The target is an ELMO domain-containing protein from asterids: MGWQGSDPSTDFRGGGYVSLENLIFFAKFYLDAFQSLLHKRDGSRAEWEYPFAVAGINLSFMLVQMLDLQSGKPTTMAGIRFLEFLSEDEMAFDNLYCVAFRLMDAQWLAKRASYMEFNDVLKSTRTQLERELALEDVFSVRDLPAYNLLKR

The starting binder is a nanobody of 122 residues: QVQLQESGGGLVQAGGSLRLSCAAAGRTSSVLSRGWFRQAPGKEREFVGTMDLIDGRLYYADSVKGRFIISRDNAKNTVYLQMNSLKPEDTAVYYCAAITAGGLGDESNMYWGQGTQVTVSS

Computed backbone of the complex, before any changes:
Amino acid sequence: MGWQGSDPSTDFRGGGYVSLENLIFFAKFYLDAFQSLLHKRDGSRAEWEYPFAVAGINLSFMLVQMLDLQSGKPTTMAGIRFLEFLSEDEMAFDNLYCVAFRLMDAQWLAKRASYMEFNDVLKSTRTQLERELALEDVFSVRDLPAYNLLKR
Amino acid sequence: QVQLQESGGGLVQAGGSLRLSCAAAGRTSSVLSRGWFRQAPGKEREFVGTMDLIDGRLYYADSVKGRFIISRDNAKNTVYLQMNSLKPEDTAVYYCAAITAGGLGDESNMYWGQGTQVTVSS
């Protein structure tokens, strides 16, 4: 995986450790989707478009920031709705992470992005997730429109 | 905050070699990937190659595979681009780039150096 052969100087501070747990969950519960992203098998593309592990770590950081999880008292719609999801599903964050990763990849393909657009695609993914979390007919992570990307 | 400084550019004859360096300073512990890009006059900046610092995997554009080699010296926080069998088509300003873990607010997760000129004469 992305961890094999890692330089000991690589920093897996709090956010990095959370990212590892998210990737393990992804591999365990959504193996086909995980493999497709790891090897970039959707469409005509190369693994160099973005490094898998770099995306995985930054998606975890983005979600923590978007949901305002460090404060424990989110004031954004996304954070408030997520806490509602979490109250009924202890794996809500893990499932949302998998959705976010698939959504980022789908946006990458749609924009015909390159390594240069990494930050732009990450921000676009955040914006789309915020939009979906605000939908009136979404009551769990499984209700998100982007959740369908995991069923493929 | 990561500052990137390229060096090693210059004029070289076709078929020759150059080695570019990219030193990183600042919050380098958050850097997850280092890459090289280039921009010829009147053209868009294009990907040359990248190194995933998590697992050491290397990626190269087809146009440079087998001729360019990315390596690193962790003690100096420096990534190198060894350019062999240079062609006039390799003439460009070469930029190094870094992707970091976790941007906050409006901060970028991606940082660029100022560039170094490589000119390959026929």

Residues are numbered sequentially along each chain, rather than by an antibody scheme. Nothing here has been measured: the structures and all effects on binding are computed predictions.

The site is largely helical. The target offers a hydrophobic patch made of Phe12, Ala53, Val54 and Ile57, a loop running through Glu47, Trp48, Glu49 and Pro51, and a helical stretch bearing Tyr115, Met116, Phe118 and Asn119. In the starting model, the nanobody's CDR1 and CDR2 loops cover the patch, while CDR3 hydrogen-bonds to target Asn58. All three loops, along with part of the framework, gather around target Tyr115. Each mutant is built on the best design so far, the baseline, and compared with it.

The first mutant carries I54Q in CDR2, and predicted affinity is essentially unchanged. Binder Ile54 rests against the target's Trp3, Phe12, Ala53, Val54 and Ile57, whereas glutamine only grazes Ala53. Losing so much hydrophobic contact would normally be costly, so the contacts do not explain the tie. The baseline keeps isoleucine.

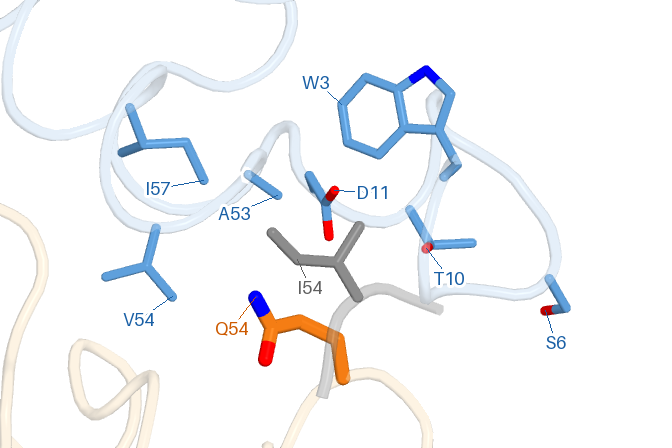
I54Q, with the old side chain in gray, the new one in orange and target residues, including Ala53, Val54 and Ile57, in blue. These views use one predicted model apiece and draw its polar contacts as dashes; a bond that most other predictions lack is treated as absent in the text.

With D52N, also in CDR2, predicted binding is much weaker. Binder Asp52 lies against target Pro51, and the mutant cannot be placed on the target with confidence. Asparagine is nearly the same size but neutral, so the carboxylate's charge or hydrogen bonding may matter, perhaps in shaping the loop. Asp52 stays.

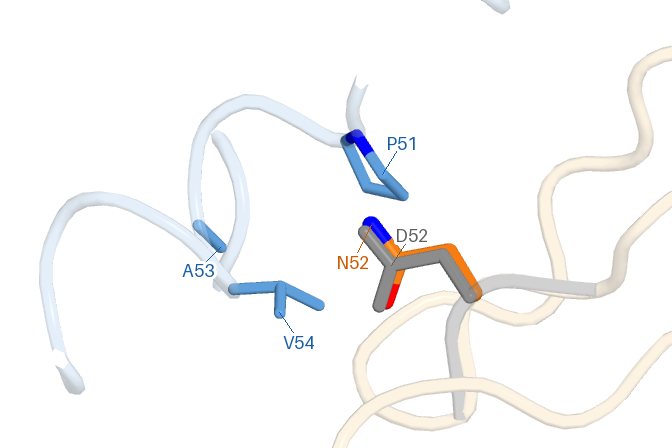
D52N laid onto the earlier design's pose, beside target Pro51, Ala53 and Val54.

Pairing S33R in CDR1 with S108G in CDR3 is predicted to destabilize the complex severely. In the baseline, binder Ser33 hydrogen-bonds to target Tyr115, while binder Ser108 has no consistent partner. The mutant yields no reliable binding geometry. A long, charged arginine may crowd the tyrosine and glycine may loosen CDR3, but the two effects cannot be separated. Both substitutions are dropped.

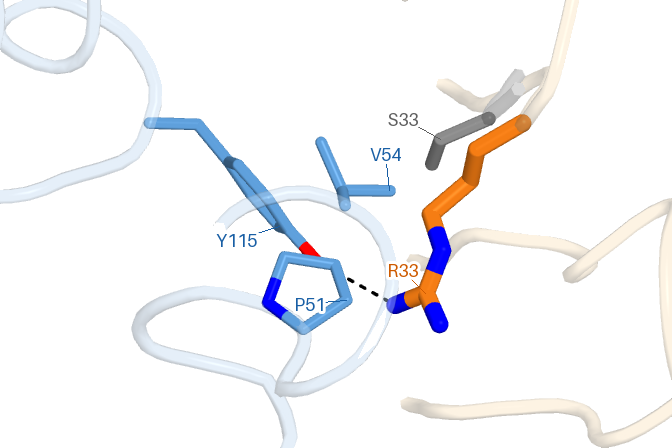
S33R with target Pro51, Val54 and Tyr115.

I54H, in CDR2, comes out behind in the prediction and is set aside. Isoleucine's fit against the hydrophobic patch gives way to an uncertain placement of the binder. Since glutamine is tolerated here, polarity alone is an unlikely cause. Histidine's rigid ring may be harder to accommodate than either of the other side chains.

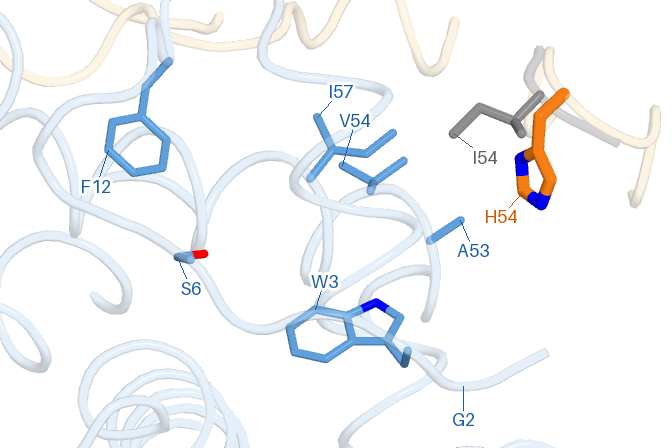
I54H among target residues including Trp3, Phe12, Ala53, Val54 and Ile57.

Predicted affinity decreases with R27I in CDR1. Binder Arg27 sits near target Arg13, so removing one of two neighboring positive charges might look helpful, yet the mutant has no dependable pose. The contacts leave this unexplained, and the baseline retains arginine.

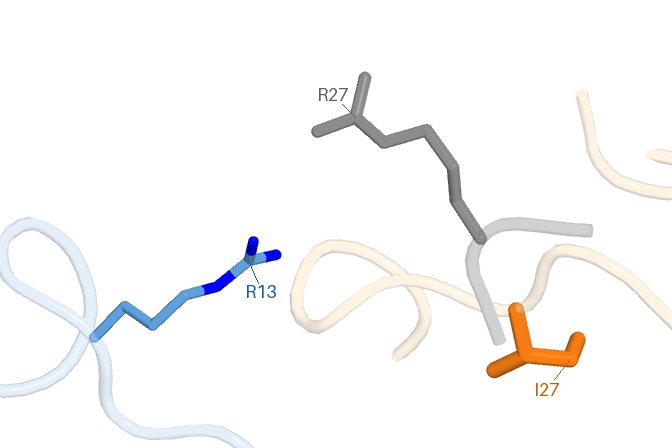
R27I laid onto the earlier design's pose, near target Arg13.

Next is R34K in CDR1, and predicted binding is stronger. Arginine and lysine both only brush target Tyr115. The difference appears in CDR3, where binder Ala97 and Ile99 gain backbone hydrogen bonds to that tyrosine. Lysine keeps the positive charge with a smaller tip, which may let the neighboring backbone settle more favorably. This mutant becomes the baseline.

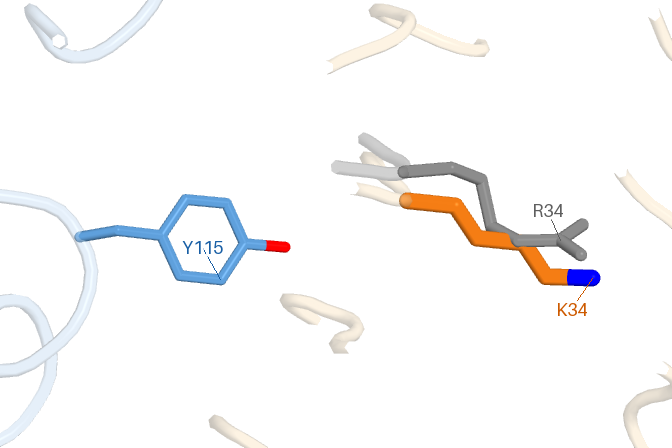
R34K beside target Tyr115.

M110V, in CDR3, comes out about level in the prediction. Binder Met110 lies across the target's Tyr115, Met116, Phe118 and Asn119, while the shorter valine only skims Tyr115, Phe118 and Asn119. New packing elsewhere may compensate, as binder Ile54 meets target Ile57 and binder Asn109 meets target Asn119. The substitution is not carried forward.

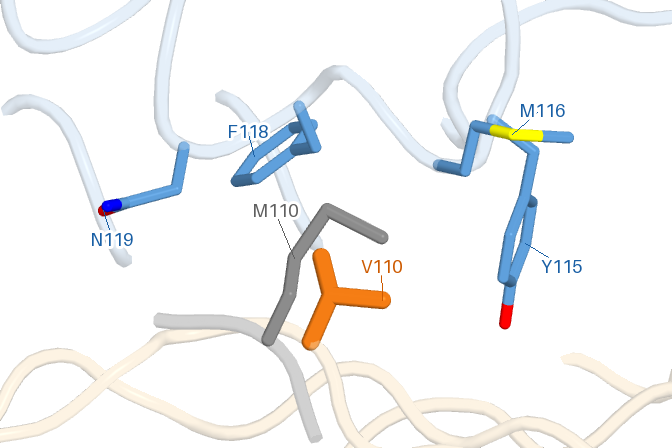
M110V with target Tyr115, Met116, Phe118 and Asn119.

Together, G35D in CDR1 and A98V in CDR3 weaken predicted binding. Both original residues lightly touch target Tyr115. Afterward, the aspartate presses against it, the valine has no stable contact, and the nanobody shifts. Binder Phe47 leaves target Glu47 and gains contact with Tyr115, and binder Ile54 reaches target Ile57, but binder Thr50 loses both its hydrogen bond and its packing with target Trp48. Putting a charged side chain where glycine leaves room may drive the shift, though neither substitution is tested alone. Neither is kept.

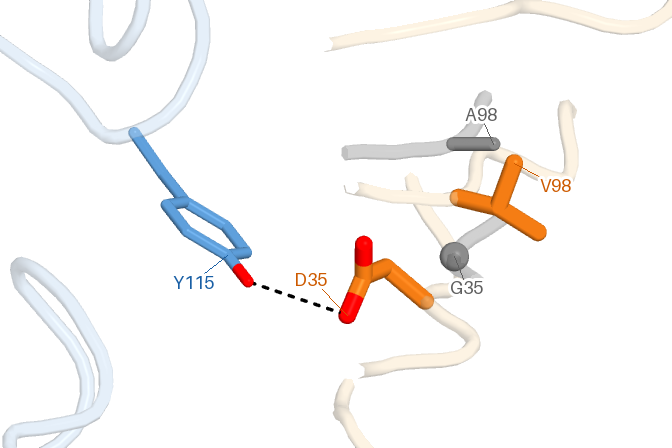
G35D and A98V around target Tyr115.

M110L in CDR3 leaves predicted affinity about where it is. Leucine preserves methionine's packing against target Tyr115 and Met116 and gives up target Phe118 and Asn119, which binder Asn109 picks up. As with valine, the neighboring residue seems to cover for a shorter hydrophobic side chain. The baseline is unchanged.

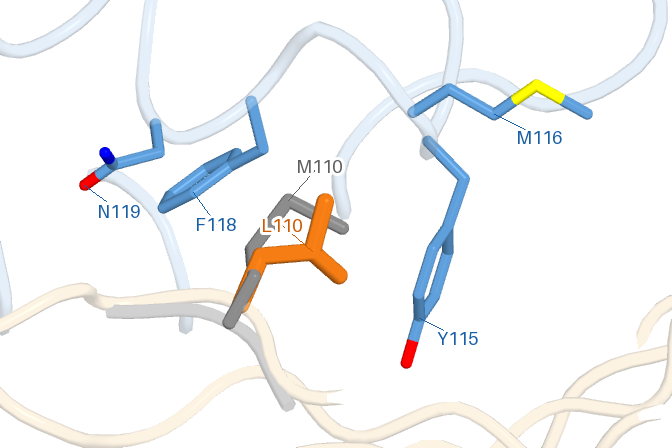
M110L with target Tyr115, Met116, Phe118 and Asn119.

The CDR1 substitution S29W makes no clear difference to predicted binding. Serine has only glancing contact with target Arg13, whereas tryptophan leans on target Phe12. Two aromatic side chains are a reasonable match, but any benefit may be offset by the cost of holding a bulky group in place. Serine remains.

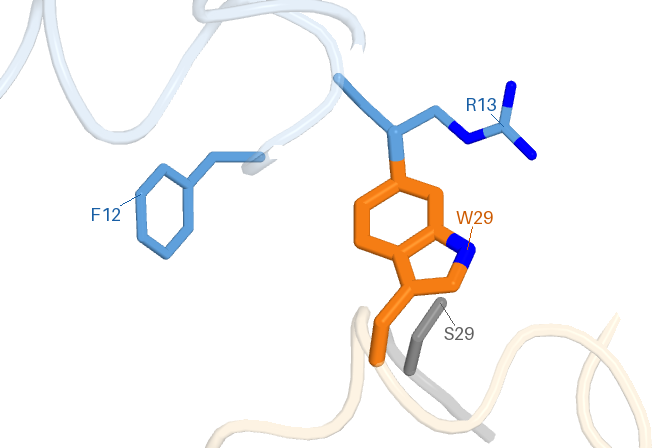
S29W near target Phe12 and Arg13.

A mutant combining I99V and S108M, both in CDR3, falls far behind in the prediction. Binder Ile99 nestles against the target's Trp48, Tyr115 and Phe118 and makes a backbone hydrogen bond to Tyr115, while binder Ser108 just reaches target Asn119. No trustworthy pose emerges for the mutant. Valine is a carbon shorter and could leave a gap among those aromatic rings, although the methionine may also contribute. The pair is discarded.

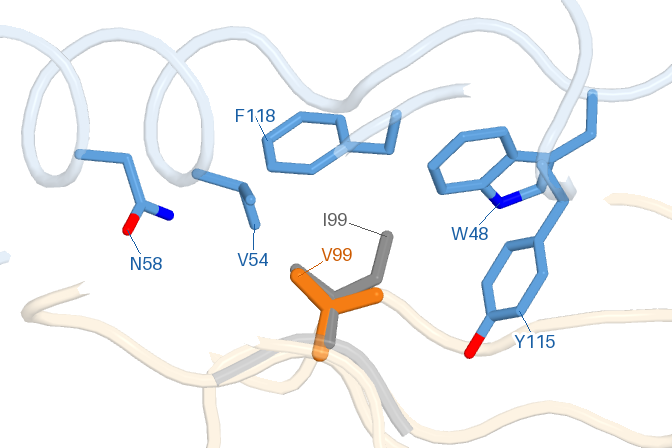
I99V among target Trp48, Val54, Asn58, Tyr115 and Phe118.

With Y59Q in CDR2, predicted affinity increases. Binder Tyr59 touches the target in the starting model but has no lasting contact in the current baseline. Glutamine lies against target Trp48 and hydrogen-bonds to the backbone of target Glu49. A flexible side chain ending in an amide appears well suited to this loop, which offers both a ring to rest on and an available backbone partner. Y59Q joins R34K in the baseline.

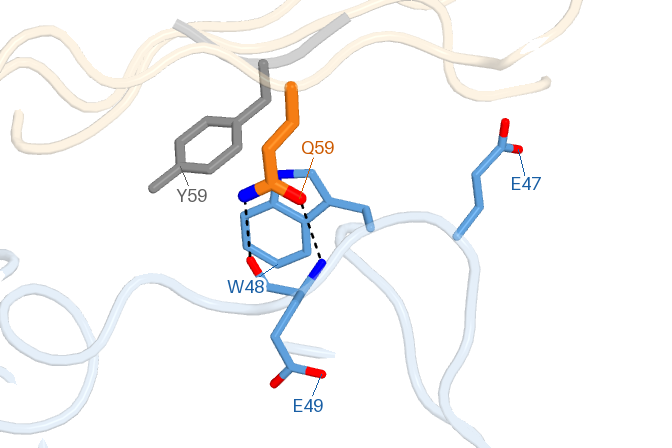
Y59Q beside target Glu47, Trp48 and Glu49.

S33A in CDR1, together with the CDR2 reversion Q59Y, makes predicted binding much weaker. Binder Ser33 by now only grazes target Tyr115, and alanine makes similarly faint contact with the target's Val54 and Tyr115. The restored tyrosine meets target Trp48 but lacks the bond to Glu49.

Elsewhere, binder Ile99 gains packing with target Val54 but loses its backbone bond to Tyr115. Binder Ala97 stops packing against that same tyrosine, and binder Thr50 loses its hydrogen bond to target Trp48. Undoing Y59Q probably explains part of the drop, and removing the serine hydroxyl may add to it. The baseline stands.

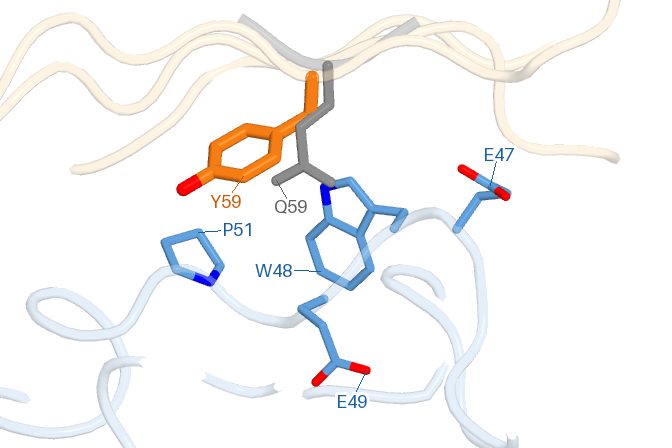
Q59Y with target Glu47, Trp48, Glu49 and Pro51.

Combining S33N in CDR1 with M110L in CDR3 is predicted to stabilize the complex. Where serine barely reaches target Tyr115, asparagine hydrogen-bonds to it through both backbone and side chain. Leucine keeps the packing against target Tyr115 and Met116 and lets go of Asn119. Because M110L alone is neutral on an earlier baseline, the new hydrogen bonds are the likelier source of the gain, but S33N is never tested by itself. Both substitutions enter the baseline.

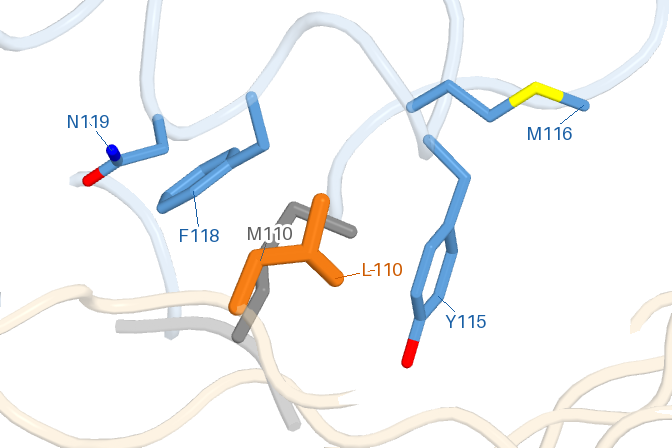
M110L shown against target Tyr115, Met116, Phe118 and Asn119.

Predicted affinity decreases sharply with T50F in CDR2 plus I99W in CDR3. Binder Thr50 hydrogen-bonds to target Trp48 and sits against both it and Tyr115. Binder Ile99 contacts target Tyr115 and Phe118 and has its backbone bond to the tyrosine. With large rings at both positions, the model finds no convincing arrangement. Overcrowding and the loss of threonine's hydroxyl are plausible causes, though either substitution could be responsible. Neither is retained.

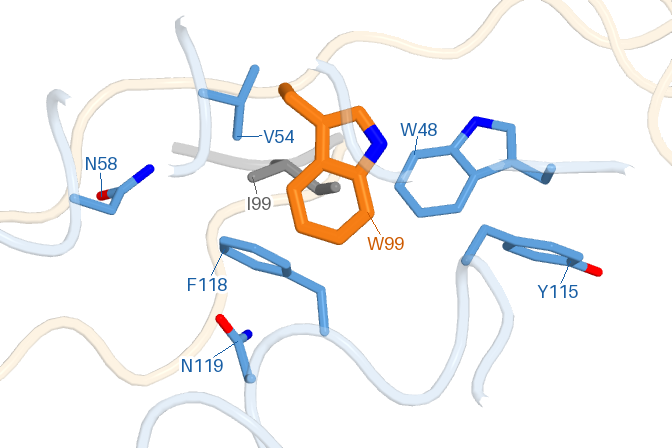
I99W among target residues including Trp48, Tyr115 and Phe118.

S108N in CDR3 roughly ties with the baseline in the prediction. Serine and asparagine both only skim target Asn119, so this swap between small polar residues seems to add nothing to the interface. Serine is kept.

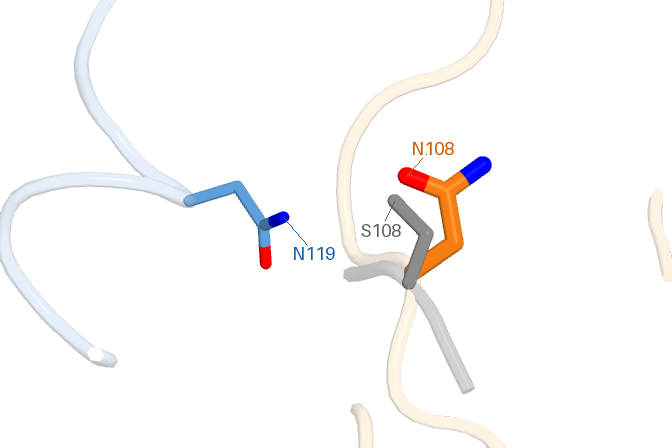
S108N next to target Asn119.

With S29G in CDR1, predicted binding holds about steady. In this baseline, binder Ser29 rests against target Arg13, and glycine gives up that contact. Since tryptophan is also neutral here, the position appears to contribute little. The baseline stays as it is.

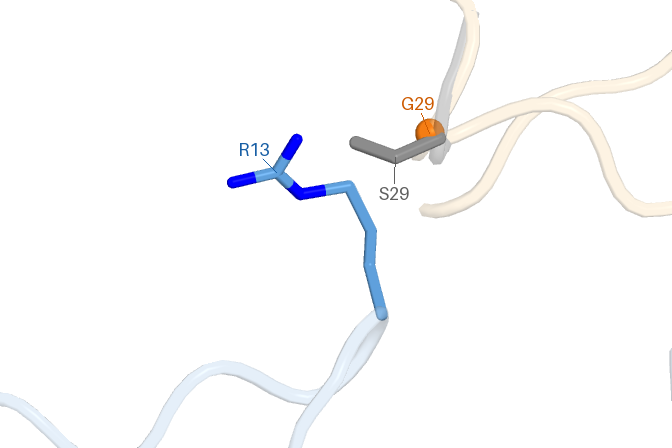
S29G near target Arg13.

The best design overall carries S33N, R34K, Y59Q and M110L. It comes out far ahead of the starting nanobody in the prediction, and its interface is modelled with confidence.

Its sequence is: QVQLQESGGGLVQAGGSLRLSCAAAGRTSSVLNKGWFRQAPGKEREFVGTMDLIDGRLQYADSVKGRFIISRDNAKNTVYLQMNSLKPEDTAVYYCAAITAGGLGDESNLYWGQGTQVTVSS

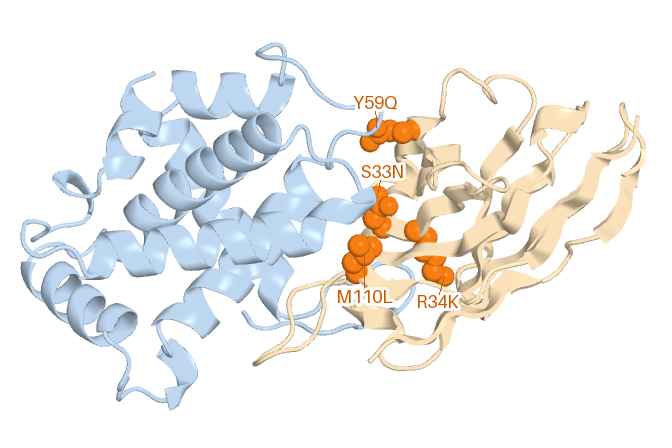
The whole final complex, with the target in pale blue, the binder in pale orange and the side chains that differ from the start as orange spheres.

Above all, the predictions favor a binder that encloses target Tyr115 with close packing and hydrogen bonds. On the binder, that means an amide at Asn33, Ile99 against the target's Tyr115 and Phe118, and Phe37, Thr50, Ala97 and Leu110 completing the enclosure. Lysine is preferred to arginine at binder position 34, apparently through its effect on nearby backbone. Along the target's Trp48 loop, the predictions favor modest polar side chains that both pack and hydrogen-bond, as binder Thr50 and Gln59 do, with binder Asp52 kept beside target Pro51.

The modelled interface also includes binder Leu32 on the hydrophobic patch, binder Arg45 and Trp112 on target Met116, and CDR3 hydrogen bonds to target Asn58, though no mutant tests these directly. There is latitude at binder position 29, and position 110 accepts methionine, leucine or valine. Position 54 takes isoleucine or glutamine but fares worse with histidine.

The predictions disfavor D52N and R27I, however harmless they look. They also go against mutants that bring bulk or charge to binder positions 33, 35 or 50, trim position 33 to alanine, or resize Ile99, although each of those warnings comes from a pair of substitutions.